# Swaps in a minibinder against a Cytophaga hutchinsonii protein

The target is the CD-NTase associated protein 4-like DNA endonuclease domain-containing protein from Cytophaga hutchinsonii.

Target sequence: MYKLFYNVYNILGMGGNAGIRGYLIQTIICVLDTFETDNLWRSVTLEPLDESEKVDIRWKYVDDAVKLCQVKSSENIIRHSAAKKWCEELETHSPNASEYELIVIGNVDEKLSTAKDIGNVKIGEIKPLNVQVLIDQASTKIDKYYENKNKPRISSQVRELIVKALTLEFGTSSSLEKKYLGRILTQNF

Starting binder, 67 residues: SFYDKLSDEQKEVLSLMDPEDREEVIKVLEKNPSKDPDELRKQLIKVTKKQGSPFIIKVIIELFLGG

Co-folded model of the target and the binder:
Amino acid sequence: MYKLFYNVYNILGMGGNAGIRGYLIQTIICVLDTFETDNLWRSVTLEPLDESEKVDIRWKYVDDAVKLCQVKSSENIIRHSAAKKWCEELETHSPNASEYELIVIGNVDEKLSTAKDIGNVKIGEIKPLNVQVLIDQASTKIDKYYENKNKPRISSQVRELIVKALTLEFGTSSSLEKKYLGRILTQNF
Amino acid sequence: SFYDKLSDEQKEVLSLMDPEDREEVIKVLEKNPSKDPDELRKQLIKVTKKQGSPFIIKVIIELFLGG
């Protein structure tokens, strides 16, 4: 286990590999999504304590809009019927959000693979159940993030270390503000 | 010079720091830094002022001590 990710493992204190992987995946998904160039987010929170237990991620936007996300990962095929149940539970338990999203990690059935939404819940792009692939995707997005900030090009090795360090930082604090992201990555305000 | 002997990756990480904090970090790294990651982190944080420097220092530790 690499040093940066060892601390995440210990902090979770979770039994079983699936629980630890699930939380790690949620954290990496948040990190990956913080690099969206057209995203007007202000803050993001993992496992928000003041929301339903069905909410894995909360995004707050500059206009005070709120998006609530649930993340589901599985080594087994994920069926549309399971996703429908999860989408219904998310909306029912948190009825006042501006937007809802279900993020699905793994293999899905044909009906789910083409679904753009279920009710009022958007179905995110289906992502692979592979932590390293998710880290690589975030590494690619951080390259564009630095380009947009007029910072020097960064090698893939350094980008991966930054992604891992950011994942550890966010996983331990459980929240991230966009202004803070700028401070830690570019030291500009 | 010490700086000229650094790897490209080491130079890249240092370039992400504020220039004043970067200068102080280079001084520590040149002058007999601790080989213990936690002590080196403390040494580097002690000489930096910018709120983002502790994050960049995490990456520096991985590159300079080899994990």
């Amino acid at each position: 286990m690499y040093k940066l990710f060892y601390n995440v493992y210990n902090i979770l204190g979770m039994g079983g590999n699936a629980g630890i992987r699930g939380y790690l995946i949620q954290t990496i998904i948040c990190v990956l999504d913080t690099f969206e160039t057209d995203n007007l987010w202000r803050s993001v929170t993992l496992e928000p304590l003041d929301e339903s237990e069905k909410v894995d991620i909360r995004w707050k936007y500059v206009d005070d809009a709120v998006k609530l996300c649930q993340v589901k990962s599985s080594e087994n095929i994920i069926r549309h019927s399971a996703a429908k149940k999860w989408c219904e539970e998310l909306e029912t338990h948190s009825p006042n959000a501006s937007e809802y999203e279900l993020i699905v990690i793994g293999n899905v059935d044909e009906k789910l693979s083409t679904a753009k939404d279920i009710g009022n819940v958007k179905i995110g792009e289906i992502k692979p159940l592979n932590v390293q692939v998710l880290i690589d995707q975030a590494s690619t997005k951080i390259d564009k993030y630095y380009e947009n900030k007029n910072k020097p090009r960064i090698s893939s090795q350094v980008r991966e270390l930054i992604v891992k360090a950011l994942t550890l930082e966010f996983g331990t604090s459980s929240s991230l503000e966009k202004k803070y992201l700028g401070r830690i990555l570019t030291q500009n305000f | 010079s010490f700086y000229d002997k650094l790897s490209d990756e080491q130079k890249e990480v240092l370039s992400l720091m504020d220039p004043e904090d970067r200068e102080e970090v280079i001084k520590v790294l040149e002058k007999n830094p601790s080989k213990d990651p936690d002590e080196l982190r403390k040494q580097l944080i002690k000489v930096t002022k910018k709120q983002g420097s502790p994050f960049i220092i995490k990456v520096i530790i991985e590159l300079f001590l080899g994990g």

Every structure and every verdict on binding here is computed, not measured.

1. What does D18I do to a binder loop residue whose backbone hydrogen-bonds to target Q187? Predicted affinity falls sharply, so the starting design remains the incumbent, the best so far. The model cannot place the variant reliably on the target. Aspartate often stabilizes turns, and a branched, nonpolar isoleucine may suit this loop less well.

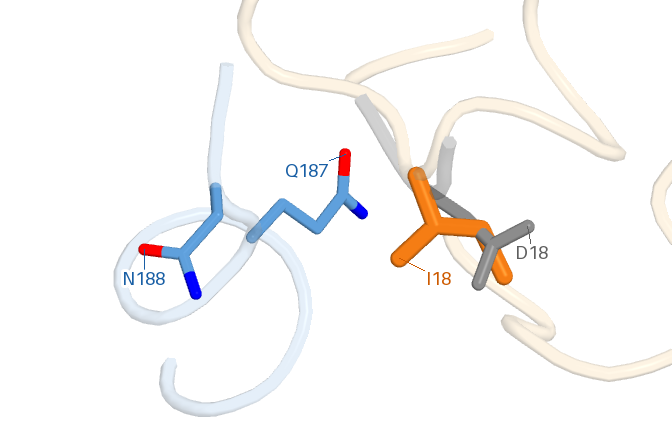
Binder swap D18I beside target Q187 and N188, with the old side chain gray, the new one orange and target residues blue. Each close-up shows one of several predicted models, with close polar atoms joined by dashes; the text follows the consensus of the predictions, so the two can differ.

2. In binder helix 4, K58 forms a salt bridge with target E169, while I61 has no lasting contact. How does K58L/I61V fare? It is predicted to bind better and becomes the incumbent. L58 grazes target A165, and V61 rests against target Y2. Nonpolar contact may be worth more here than the charge pair, though neither swap can be credited alone.

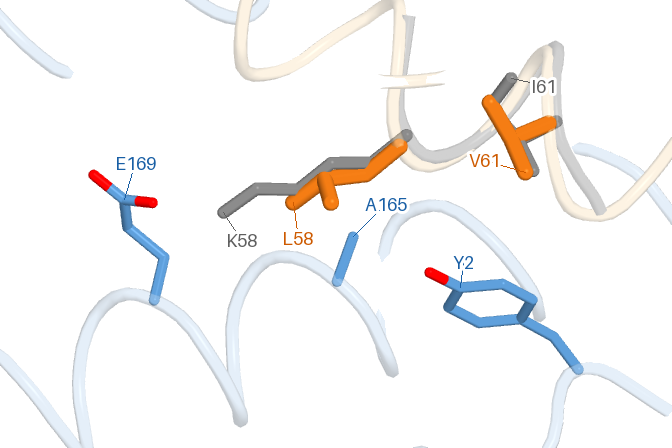
Binder swaps K58L/I61V with target Y2, A165 and E169.

3. Does S15N matter, given that S15 in helix 1 makes no consistent contact with the target? Predicted binding is improved, and the swap is carried forward. The backbone of N15 hydrogen-bonds to target N188, while binder D18 and K50 now lie against target Q187. Since the new bond uses the backbone, asparagine probably helps indirectly, by adjusting how this end of the helix sits.

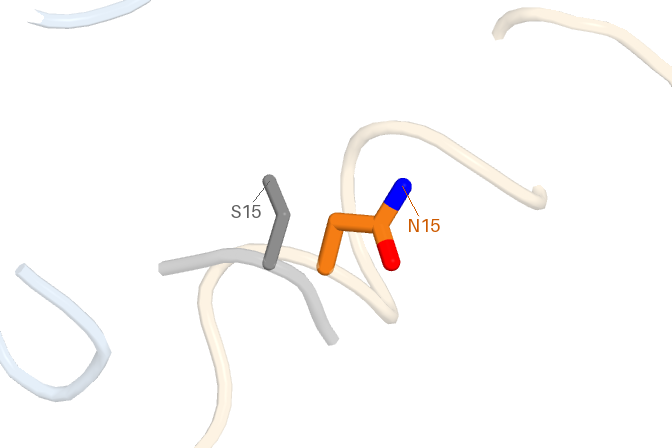
Binder swap S15N, with no target residue near enough to be drawn.

4. R41 in helix 3 has no regular partner, and F55 in helix 4 nestles among target I162, A165, L166 and I184. What follows from R41K/F55Y? The modelled interaction gets much weaker. Y55 keeps those neighbors and adds target E169, which also forms a salt bridge with K41, but binder L16 and D18 lose their backbone hydrogen bonds to target N188 and Q187. The gains near E169 may come at the expense of that other edge.

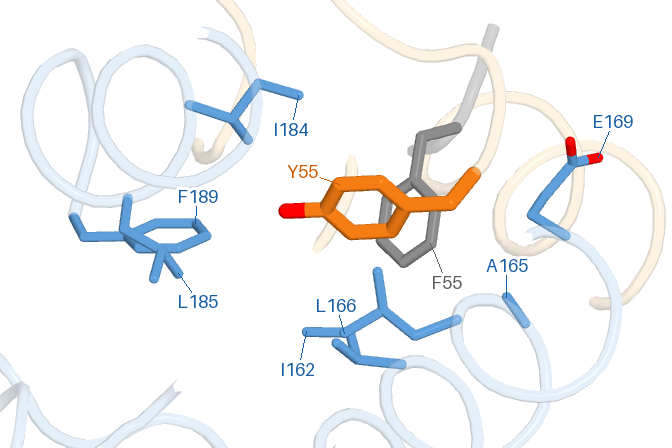
Binder swap F55Y among target I162, A165, L166, E169 and I184.

5. What happens with E12K/K50R, when E12 in helix 1 hydrogen-bonds to both the backbone and side chain of target S155, and loop residue K50 leans on target Q187? The variant is far less likely to bind, by the model, and no dependable arrangement emerges. Lysine cannot accept hydrogen bonds as glutamate does, which makes E12K a plausible cause, although K50R may contribute.

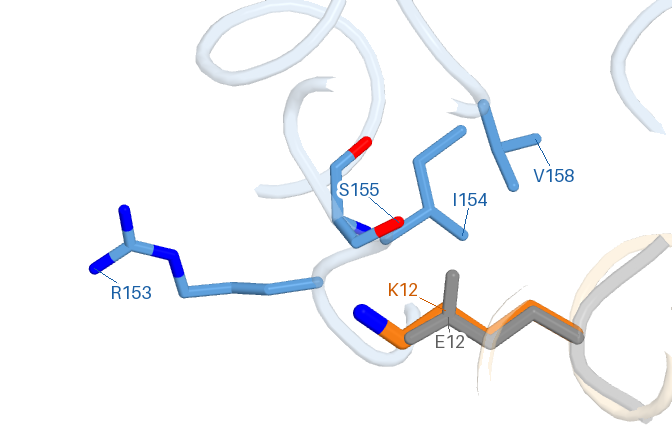
Binder swap E12K, laid onto the earlier design's pose, near target R153, I154, S155 and V158.

6. How does D8P/F55V/L58K compare, given that F55 covers the nonpolar patch around target I162, while D8 in helix 1 and L58 have no stable contacts in the incumbent? It is predicted to bind worse. V55 still reaches the patch and K58 regains the salt bridge to target E169, but the binder shifts. Its S53 and I56 gain contacts, while N15, L16 and D18 lose backbone hydrogen bonds to target N188 and Q187, apparently a poor trade.

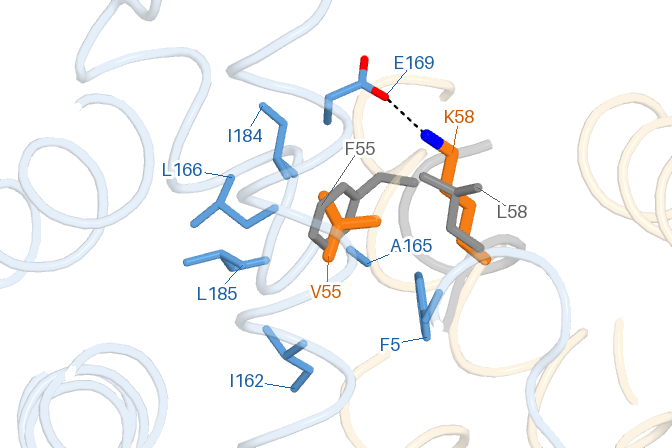
Binder swaps F55V/L58K near target F5, I162, A165, L166, E169 and I184.

7. Binder D18 and I56 both touch target Q187, D18 also through a backbone hydrogen bond, and L65 in helix 4 has no fixed partner. What does D18Q/I56V/L65F do? Predicted binding is greatly reduced. Q18 bonds to the backbone of Q187, V56 only brushes target I184, and F65 finds nothing to hold. Binder K50 and S53 also lose their contacts with Q187, suggesting that the cluster around it has loosened.

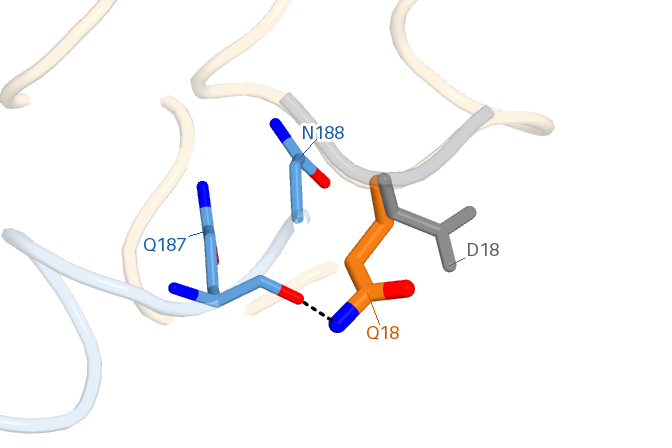
Binder swap D18Q beside target Q187 and N188.

8. What comes of E9Y/D18F/G66D, where E9 in helix 1 lies against target Q157 and V158, D18 engages target Q187, and loop residue G66 has no persistent contact? Predicted affinity falls steeply, and the model settles on no clear placement. Either aromatic ring could be hard to accommodate in place of an acidic side chain, but there are no reliable contacts to tell the swaps apart.

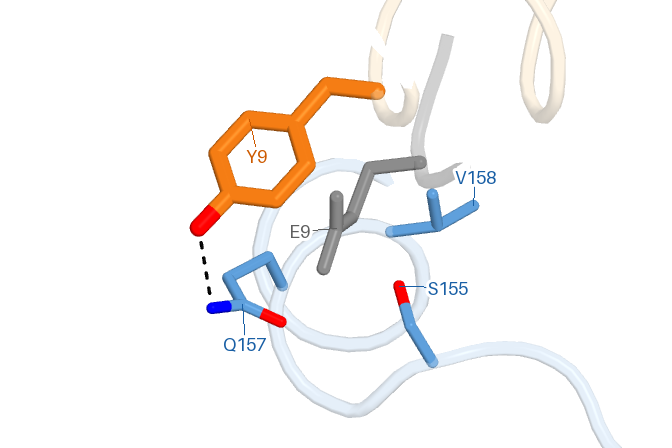
Binder swap E9Y near target S155, Q157 and V158.

9. E12 hydrogen-bonds to target S155, loop residue M17 skims target Q187 and N188, and E62 in helix 4 just reaches target L161. How does E12L/M17T/E62M turn out? The variant is predicted to bind much worse, with no trustworthy bound structure. Leucine, like lysine before it, cannot reproduce the bonds that glutamate accepts from S155. That is a reasonable common explanation, although neither E12 swap comes alone.

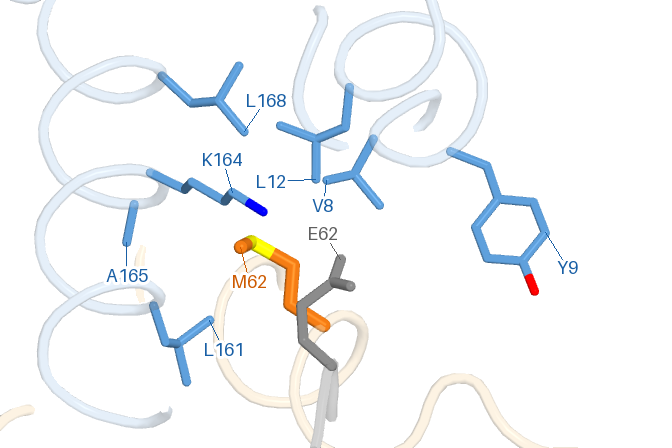
Binder swap E62M near target V8, Y9, L12, L161, K164 and A165.

10. What is the effect of R41Q/F55I, with R41 lacking a steady partner and F55 set against target I162, A165, L166 and I184? The modelled interaction gets far weaker. I55 keeps those contacts and adds target E169, and binder D21 gains a hydrogen bond to target Q187. However, binder N15 and L16 lose their backbone bonds to target N188, so the cost may lie away from the swapped side chains.

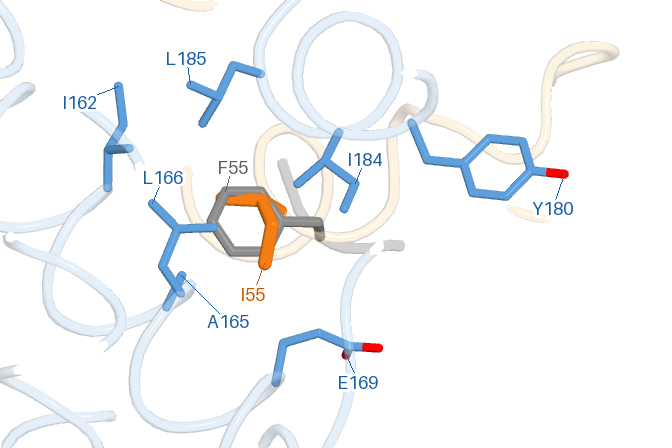
Binder swap F55I among target I162, A165, L166, E169, Y180 and I184.

11. How does the single swap E9W fare, where glutamate rests on target Q157 and V158? By the model, the variant is much less likely to bind, and its position on the target is uncertain. Together with the variant containing E9Y, this suggests that a bulky aromatic ring is a poor substitute for a flexible, charged side chain at this spot.

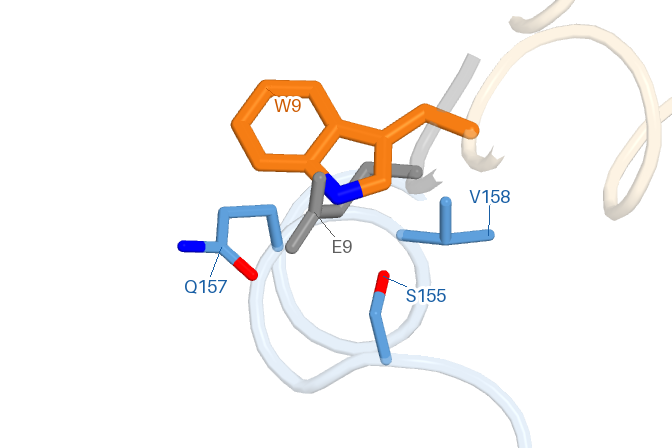
Binder swap E9W near target S155, Q157 and V158.

12. In the incumbent, V61 in helix 4 no longer touches the target consistently. What does V61Y bring? Predicted affinity drops a long way, and no convincing complex forms in the model. Valine here earlier reached target Y2, so tyrosine may crowd the target's N-terminal segment. Even a position without lasting contacts can have limited room.

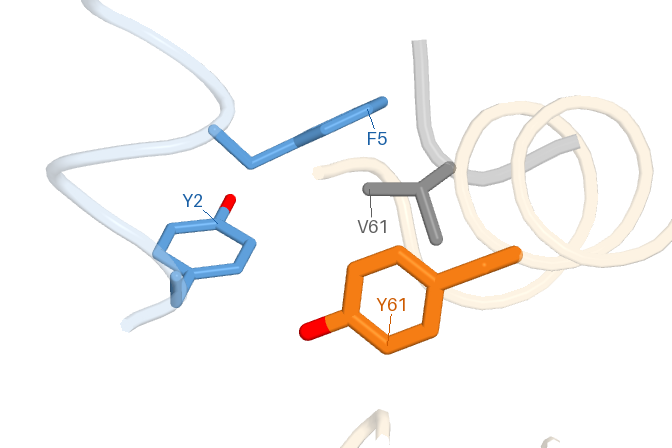
Binder swap V61Y beside target Y2 and F5.

13. What if N15S/L58K restores two starting residues, when the N15 backbone bonds to target N188 and L58 has no firm contact? Predicted binding is sharply reduced. S15 loses the bond, while K58 recovers its salt bridge with target E169. The charge pair seems unable to offset what is given up, in keeping with the earlier benefit of S15N alone.

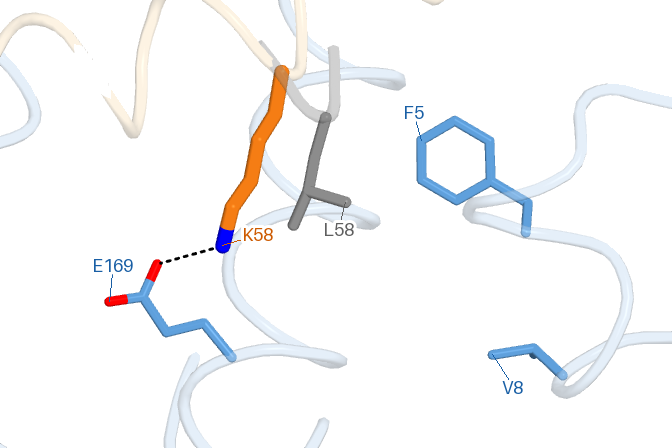
Binder swap L58K near target F5, V8 and E169.

14. L16 in helix 1 shares a backbone-to-backbone hydrogen bond with target N188, which M17 and the helix 2 residue R22 touch lightly. Where does L16Y/M17V/R22K lead? The variant is predicted to bind far worse and cannot be positioned with confidence. A larger ring at 16 or a branched valine at 17 might distort the backbone that meets N188, but the cause is unresolved.

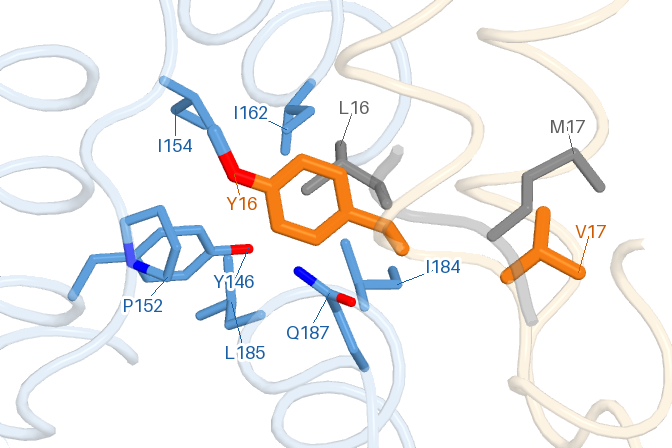
Binder swaps L16Y/M17V near target Y146, I154, I162, I184 and Q187.

15. How does D38E/Q51D/F55I fare, when D38 in helix 3 has no regular contact, loop residue Q51 grazes target R183, and F55 occupies the patch around target I162? Predicted affinity rises, and this variant becomes the incumbent. D51 lies against target K179 and Y180 and forms a salt bridge with K179. I55 sits on target L166 and E169, and binder L58 reaches target L4, while several contacts with target Q187 disappear. Since F55I also appears in a much poorer variant, the new charge pair is an attractive explanation, but no variant isolates it.

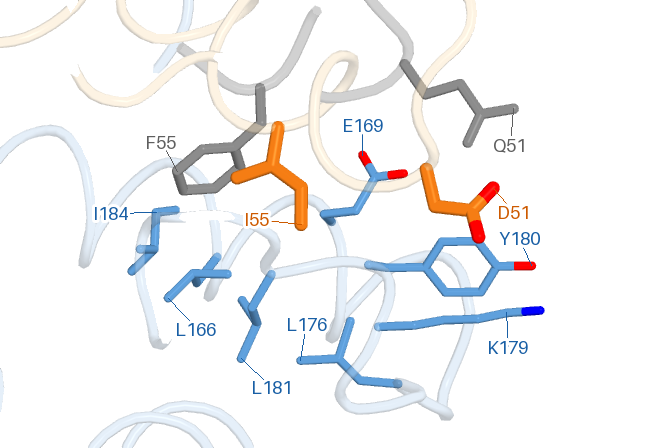
Binder swaps Q51D/F55I with target L166, E169, K179, Y180 and I184.

16. In helix 4, L58 now touches target L4 and A165, and L63 touches target L161, while loop residue K35 has no stable partner. What does K35H/L58M/L63M do? The modelled interaction becomes much weaker. M58 keeps A165 but loses L4, M63 adds target Q157, and H35 stays unengaged. Binder D51 also slips off target Y180. Leucine's compact shape may seat this helix better than the more flexible methionine.

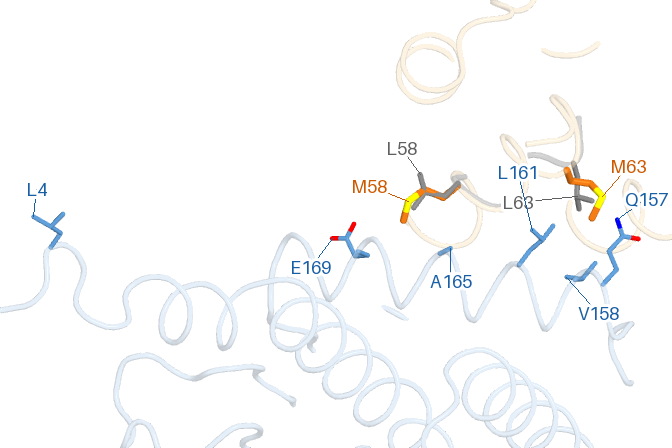
Binder swaps L58M/L63M near target L4, Q157, L161 and A165.

17. What results from L16R/L63Q, with L16 in light contact with target Y146, I162 and R183, and L63 against target L161? This variant is far less likely to bind, by the model, which finds no reliable way to seat it. Both swaps put polar groups beside nonpolar target side chains, and the arginine might also be repelled by target R183. Either swap could be responsible.

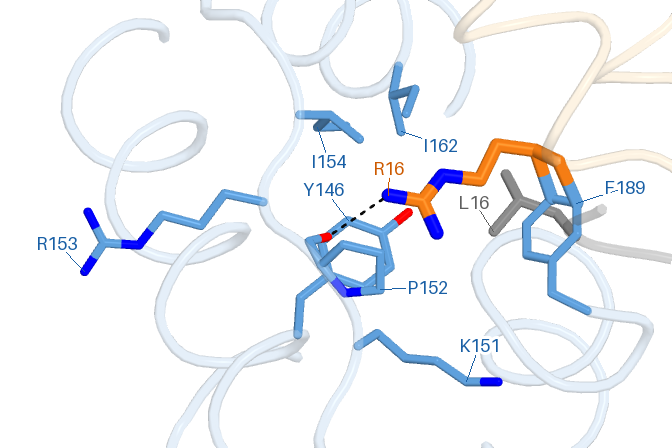
Binder swap L16R near target Y146, K151, R153, I154 and I162.

18. D18 now only brushes target R183, and L58 lies against target L4 and A165. How does D18I/L58K compare? Predicted binding is greatly reduced, and the incumbent stays. The binder shifts, with I18 on target Q187 and N188, and K58 touching target M1 and pairing with target E169. The leucine's contacts are gone, and binder D51 leaves target Y180, losses that probably outweigh the gains.

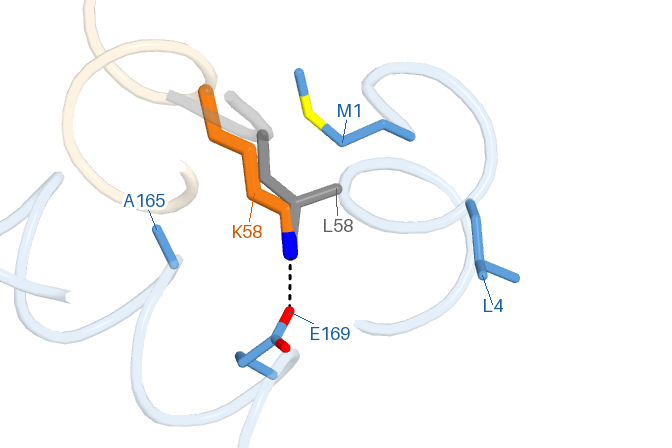
Binder swap L58K near target M1, L4, A165 and E169.

The best design overall is variant 15, which carries S15N/D38E/Q51D/F55I/K58L/I61V. It is predicted to bind far better than the start, and its interface is modelled with confidence.

Final binder: SFYDKLSDEQKEVLNLMDPEDREEVIKVLEKNPSKDPEELRKQLIKVTKKDGSPIIILVIVELFLGG

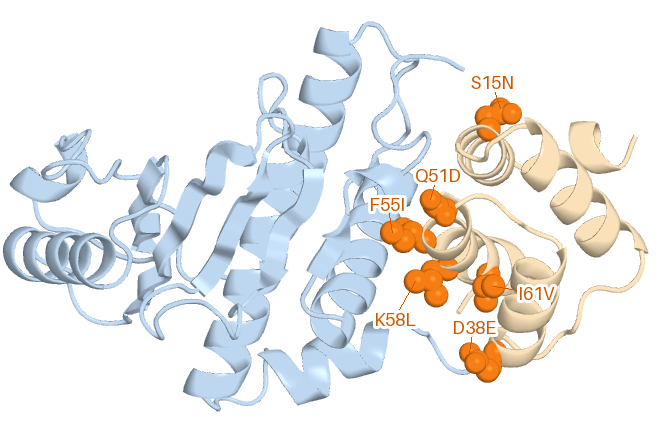
The whole final complex, with the target pale blue, the binder pale orange and side chains that differ from the start as orange spheres.

The predictions favor a binder whose helix 4 presents medium-sized, branched nonpolar side chains. I55 meets target L166 and E169, I56 meets target I184, L58 meets target L4 and A165, and V59 and L63 gather around target L161. Binder E62 adds packing against target F5 and L161. The choice at 55 appears to depend on context, since isoleucine is favored with D38E/Q51D and disfavored with R41Q.

Around that core, the predictions favor polar residues: glutamate at 9 against target Q157 and V158, glutamate at 12 to hydrogen-bond with target S155, and aspartate at 51 to pair with target K179 beside Y180. They also favor asparagine at 15, whose backbone bonds to target R183 in the final complex.

The clearest things to avoid, by the model, are tryptophan at 9, isoleucine at 18 and tyrosine at 61, each disfavored as a single swap. Combined swaps argue less directly against replacing E12, L16 or L63, and against lysine at 58, whose salt bridge with target E169 accompanies weaker predicted binding every time it returns.